The target was ATP synthase subunit delta from Lactobacillus selangorensis.

Target sequence: MFEYAQEQDHLQSIYDELLTLRELYQQQPQLGNALTNAALSPEQKEKIFVTMQGPFSHEMQSFMNIVFGNNRMNDLLLMIDDFEKRYDDAIGRVQATVTTAVPLTDEQAQHLETAFAKRIGAKTTVLTQKVDPSIMGGVIMRANDQVIDGSVRTKLMHIKERLTQQN

Starting binder sequence: MLEEMIKSKSELYKEKIKEYKEVQKKFKKSKSKIRRRRLRHRLIRLRRLIIVLKILIKLLKAMIQ

The predicted pose of the binder on its target:
């Protein structure tokens, strides 16, 4: 039991560091190409890489050294995505995007997470919230190639189509 | 140029540190399990961004040399 708990804490720590790398690449989308394909000298690439890895754990640095040494820094986001899929499967978690017309309260978000997890048969869901007033109201949920569009915008569009067909 | 980018990133870094401290105070005061969970997620995201900004600032400073 301690061995299992230690493995879960270890995986979570590594996952948190991978998410930091993802954020870095999102803030500077050119980093992968600069370290892999750009016409920088090996010395220049190494300087960037060493600076980049500095705040990470020894284990994460070892992983990053392997990726850098194999000239695959432009593939790092795909590796993170793959790890995330395996991590989510292991813990029964589903990533979902929710779009609403106004920000959700914490209670509304929690209720939606619970309801959606139950609907799709997941143990838990993690909601990424997006606010889009153009949907006018209701909720759009997206996960695992599924879309549930319960927005007011979509309901009004269907009503409009029926009225146009009658006319 | 590079100096302006360093200044801009440094100002954002300071702003996010301030925000982190403010959210941390709200987390310590909150009694609701739902609100505490949301505040913890916010703290995690802020810490992540702070680490990223620190890396970016170091990269920019290295380019001046």

All structures and outcomes described here came from computation, and no affinity was measured.

## Variant 1: R48K and L59F

Computed binding fell sharply with R48K and L59F. In the starting binder, R48 lay against target L19, T20 and E23, while L59 met target I48 and T51, both from the binder's second helix. The variant could not be placed reliably on the target, so neither a shorter cation nor a bulkier ring could be singled out as the cause.

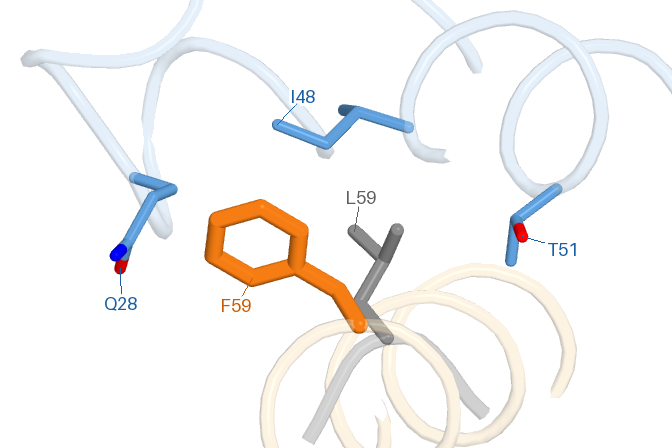
Binder substitution L59F near target Q28, I48 and T51, with the old side chain gray, the new one orange and target residues blue. In every panel, a dashed line is a polar contact in that particular model; the text counts only contacts that most of the models share.

## Variant 2: R48N, L49Y, V52I and L59I

This combination was expected to be a much weaker binder than the starting sequence. It removed the long R48 side chain and enlarged V52, which had rested against target E23, L24 and Q27. Again the binding mode was too uncertain to interpret, and the starting sequence remained the working design.

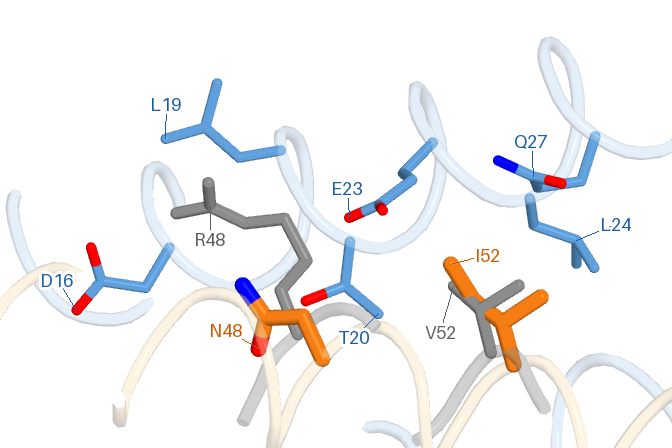
Binder V52I and R48N beside target D16, L19, T20, E23, L24 and Q27.

## Variant 3: L56I and A62L

With L56I and A62L, computed binding went up. Isoleucine at 56 retained leucine's contacts with target L24 and Q28 and added Q27. Alanine at 62 had only grazed target K47, whereas leucine reached both K47 and I48. Either could have helped by covering more nonpolar surface, including the carbon portions of polar side chains. Both entered the working design.

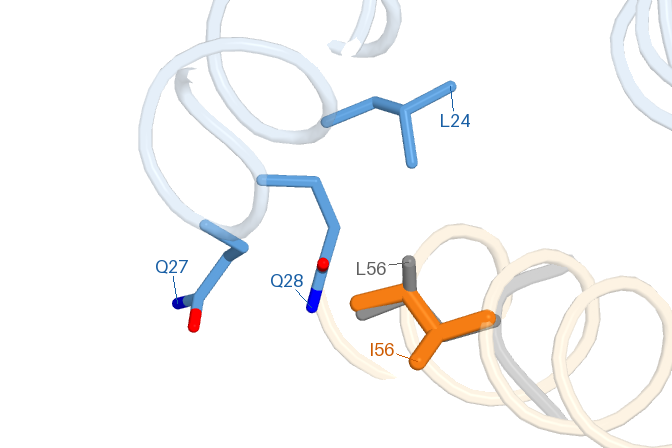
Binder L56I among target L24, Q27 and Q28.

## Variant 4: L49H, V52L, I55V and K58E

Together, these substitutions were computed to be highly unfavorable. Binder H49 had no lasting contact, L52 lost target Q27, and V55 still met target L24 and P55 while adding M52. Position 58 stayed marginal. Farther along the helix, binder R37 and R38 lost their salt bridges to target E113 and D106, suggesting that reshaping the central side chains had disturbed the helix's seating.

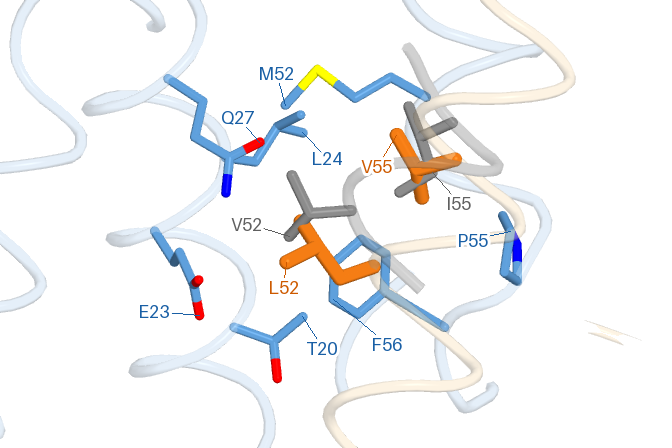
Binder I55V and V52L with target E23, L24, Q27, M52 and P55.

## Variant 5: I56Y and L59Y

Introducing I56Y and L59Y lowered computed binding. Binder Y56 formed hydrogen bonds to target Q28 and Q30 but gave up L24 and Q27. Y59 kept target I48 and exchanged T51 for L31. The new polar contacts apparently did not repay the lost aliphatic packing, and the variant was set aside.

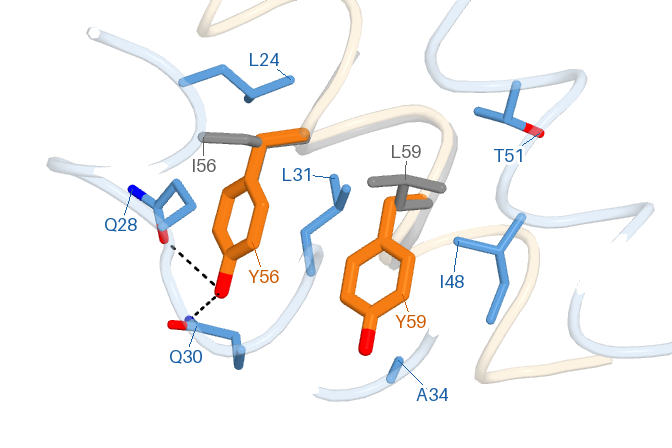
Binder L59Y and I56Y near target L24, Q28, Q30, L31, I48 and T51.

## Variant 6: R37K and V52A

The variant carrying R37K and V52A was expected to be a stronger binder. K37 preserved the salt bridge to target E113 and added a hydrogen bond to Q110. A52 let go of target Q27 but stayed against E23 and L24.

Salt bridges also shifted elsewhere: binder R48 gained target D16, R35 gained D106, and R38 switched from D106 to E113. A smaller side chain at 52 may have let the helix settle differently, although its effect was not separated from that of K37. Both were carried forward.

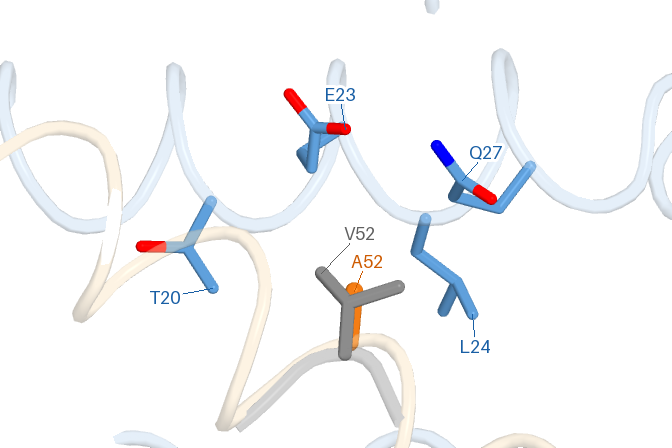
Binder V52A facing target T20, E23, L24 and Q27.

## Variant 7: R38F, H41R, R45Q and L59I

Computed binding rose with this set. F38 surrendered arginine's salt bridge but spread across target D106, A109, Q110 and E113. Where H41 had made no steady contact, R41 paired with target E113 and lay against V126. Plausibly, the ring covered the helical surface while the new arginine took over the charge pairing.

Binder I59 added target M52 to I48 and T51, and position 45 remained unengaged. Elsewhere, binder K9 gained a hydrogen bond to the backbone of target Q27, and K58 settled against target T51. All four substitutions joined the working design, their individual contributions unresolved.

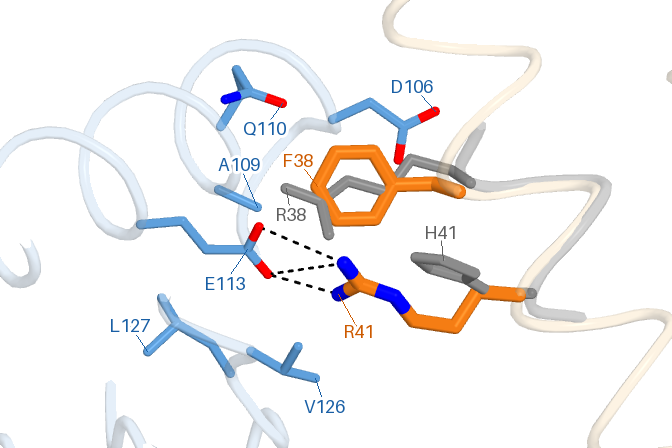
Binder R38F and H41R against target D106, A109, Q110, E113 and V126.

## Variant 8: V23I and M63L

V23I and M63L left computed binding essentially unchanged. Position 23, in the binder's first helix, made no sustained target contact with either side chain. L63 met target I48 more fully than methionine had, but this extra contact at the edge brought no evident benefit, and neither substitution was kept.

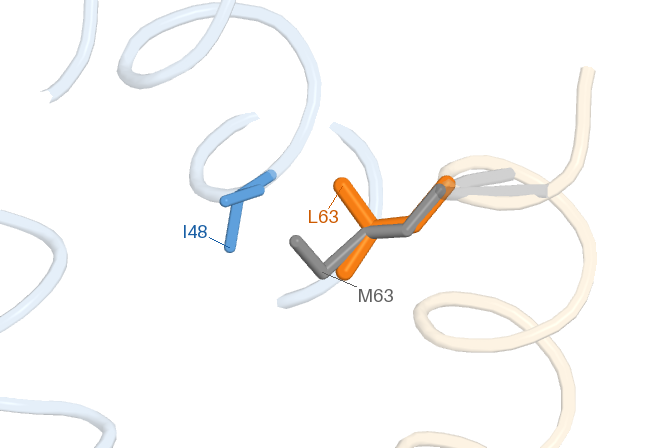
Binder M63L next to target I48.

## Variant 9: L49E and K58G

This pair was computed to be roughly neutral. Binder E49 lost target Q27 and put a negative charge near E23, while G58 retained little of lysine's contact with target T51. New contacts, including a hydrogen bond from binder Q45 to target E23, may have offset those costs. The working design stayed as it was.

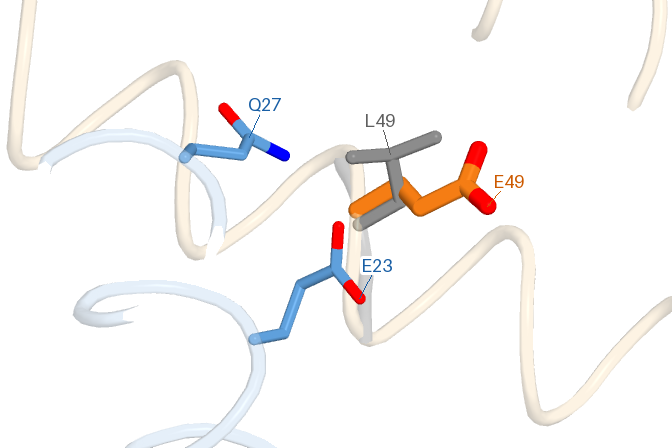
Binder L49E beside target E23 and Q27.

## Variant 10: I34R and R48H

Computed binding went down with I34R and R48H. Binder I34 had covered target D106, E107 and Q110, but arginine kept only Q110, and nearby F38 lost target A109 and E113. H48 still met target L19 and T20, with a hydrogen bond to D16 replacing the salt bridge. Thinner packing at one site, loss of the ion pair at the other, or both could explain the decline.

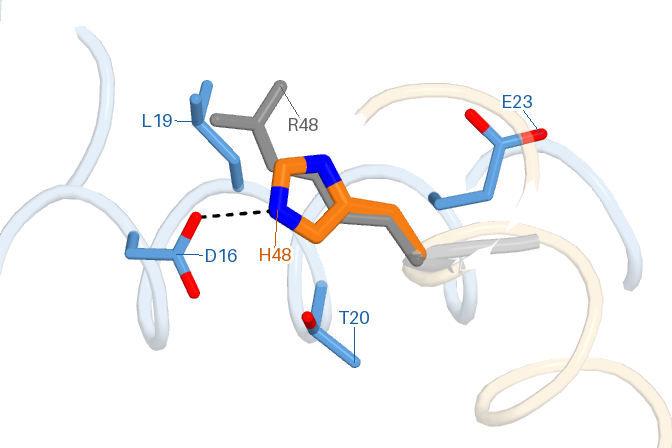
Binder R48H near target D16, L19, T20 and E23.

## Variant 11: K9L, R48K, A52V and I56V

These substitutions gave a design expected to bind more weakly. The binder adopted a different position on the target: K48 paired with target E17 instead of D16, V52 moved to P55 and F56, and V56 moved to M52. Binder L9 touched target Q28 in place of lysine's hydrogen bond to the Q27 backbone. Even chemically conservative changes could thus accompany a wholesale rearrangement.

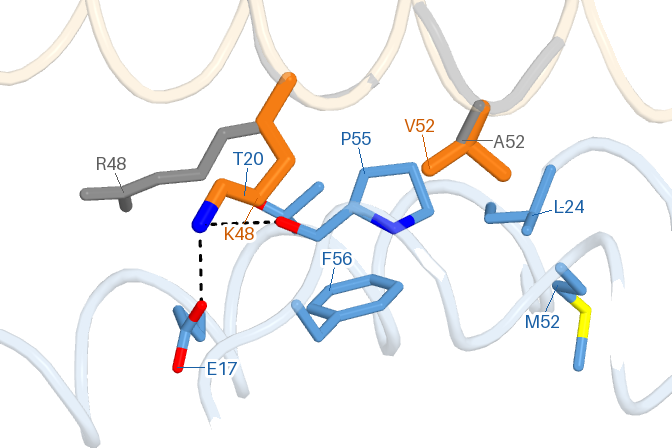
Binder R48K and A52V near target E17, T20, P55 and F56, with the old binder overlaid on the new pose.

## Variant 12: K26D and K58G

Computed binding held about level with K26D and K58G. The charge reversal at 26 fell outside the interface. Glycine at 58 again left only a faint contact with target T51, suggesting that the lysine contributed little. Neither substitution was adopted.

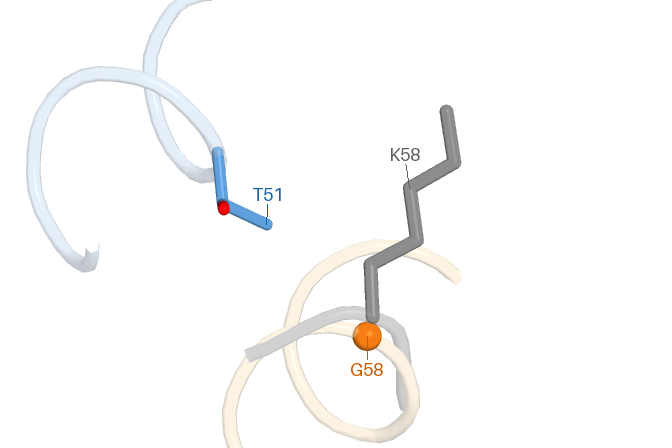
Binder K58G beside target T51.

## Variant 13: R47K and A52L

R47K with A52L was computed to be strongly unfavorable. Binder position 47 made no steady contact before or after, making 52 the likelier cause. Leucine met the same target residues as alanine, E23 and L24, but neighboring binder L49 lost target E23 and Q27, and K9 lost its hydrogen bond. The added bulk may have wedged this part of the binder away.

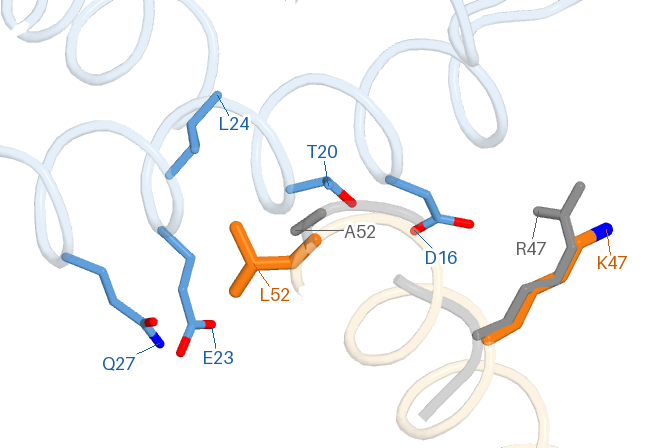
Binder A52L and R47K near target D16, T20, E23, L24 and Q27.

## Variant 14: L12E, S30N, L49E and K58G

This variant was expected to bind about as well as the working design. Binder E12 dropped a slight contact with target Q27, and N30 sat in a loop without engaging the target. E49 and G58 behaved as in variant 9, again accompanied by a hydrogen bond from binder Q45 to target E23. None was retained.

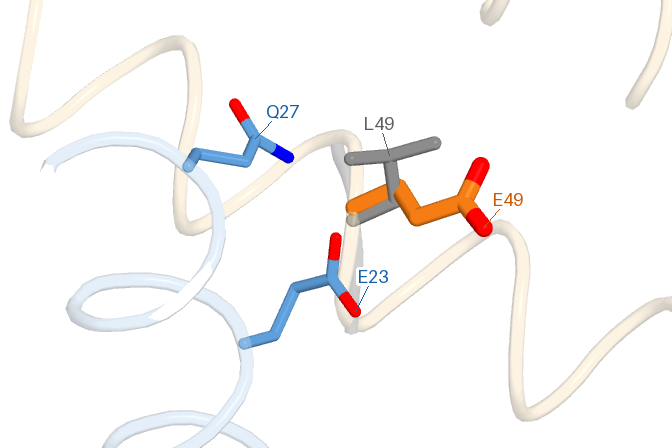
Binder L49E alongside target E23 and Q27.

## Variant 15: R48Y and I55V

Computed binding dropped steeply with R48Y and I55V. Tyrosine at 48 met only target E23, losing the D16 salt bridge and the contacts with L19 and T20. Valine at 55 kept target M52 and reached L31, but lost L24, P55 and F56. An ionic anchor and a hydrophobic anchor were disrupted together, so their shares of the decline could not be separated.

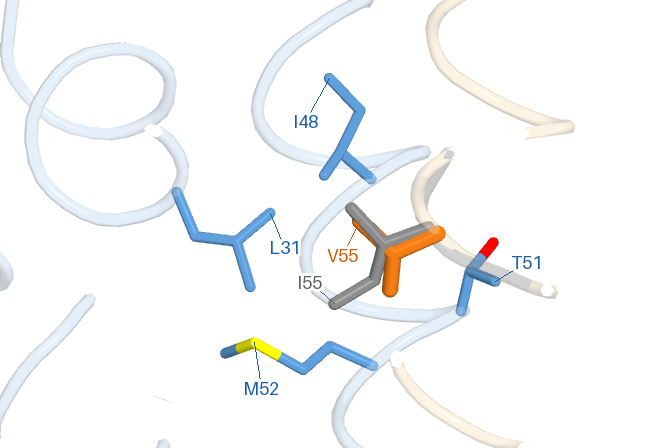
Binder I55V near target L31, I48, T51 and M52, with the old binder overlaid on the new pose.

## Variant 16: E3R and L12E

E3R and L12E made no appreciable difference to computed binding. Both lay in the binder's first helix, where position 3 stayed clear of the target and position 12 only brushed target Q27. The working design was unchanged.

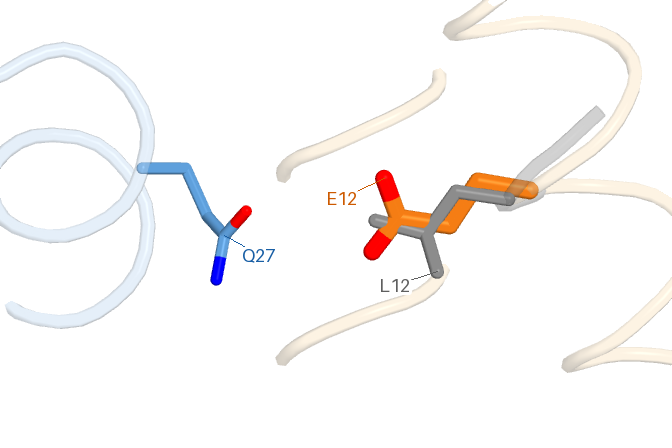
Binder L12E near target Q27.

## What the predictions favored

The best design was variant 7, which carried R37K, R38F, H41R, R45Q, V52A, L56I, L59I and A62L. It had a confidently modelled interface and was expected to be a much stronger binder than the starting sequence.

Final binder sequence: MLEEMIKSKSELYKEKIKEYKEVQKKFKKSKSKIRRKFLRRRLIQLRRLIIALKIIIKILKLMIQ

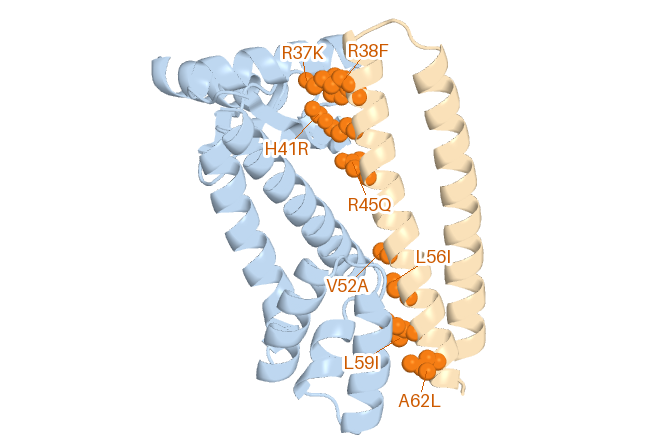
The final complex, with the target pale blue, the binder pale orange and side chains that differ from the start as orange spheres.

The predictions favored a second helix that matched the changing chemistry along the target. Against target L24, I48, M52 and F56, they favored isoleucines at binder positions 55, 56 and 59, with leucine at 62 reaching target K47 and a small alanine at 52. Arginine at 48 combined charge pairing with target D16 and packing along L19 and T20. On the target's D106 to E113 stretch, nonpolar binder I34 and F38 covered the surface while cationic K37 and R41 paired with E113.

Every variant that replaced binder R48, shortened I55, enlarged position 52 or put an aromatic ring at 56 or 59 had lower computed binding. These changes always came with others, so they were warnings rather than isolated effects. Binder positions 49, 58 and 63 and the outlying sites at 3, 12, 23, 26 and 30 tolerated some substitutions but offered no predicted gain.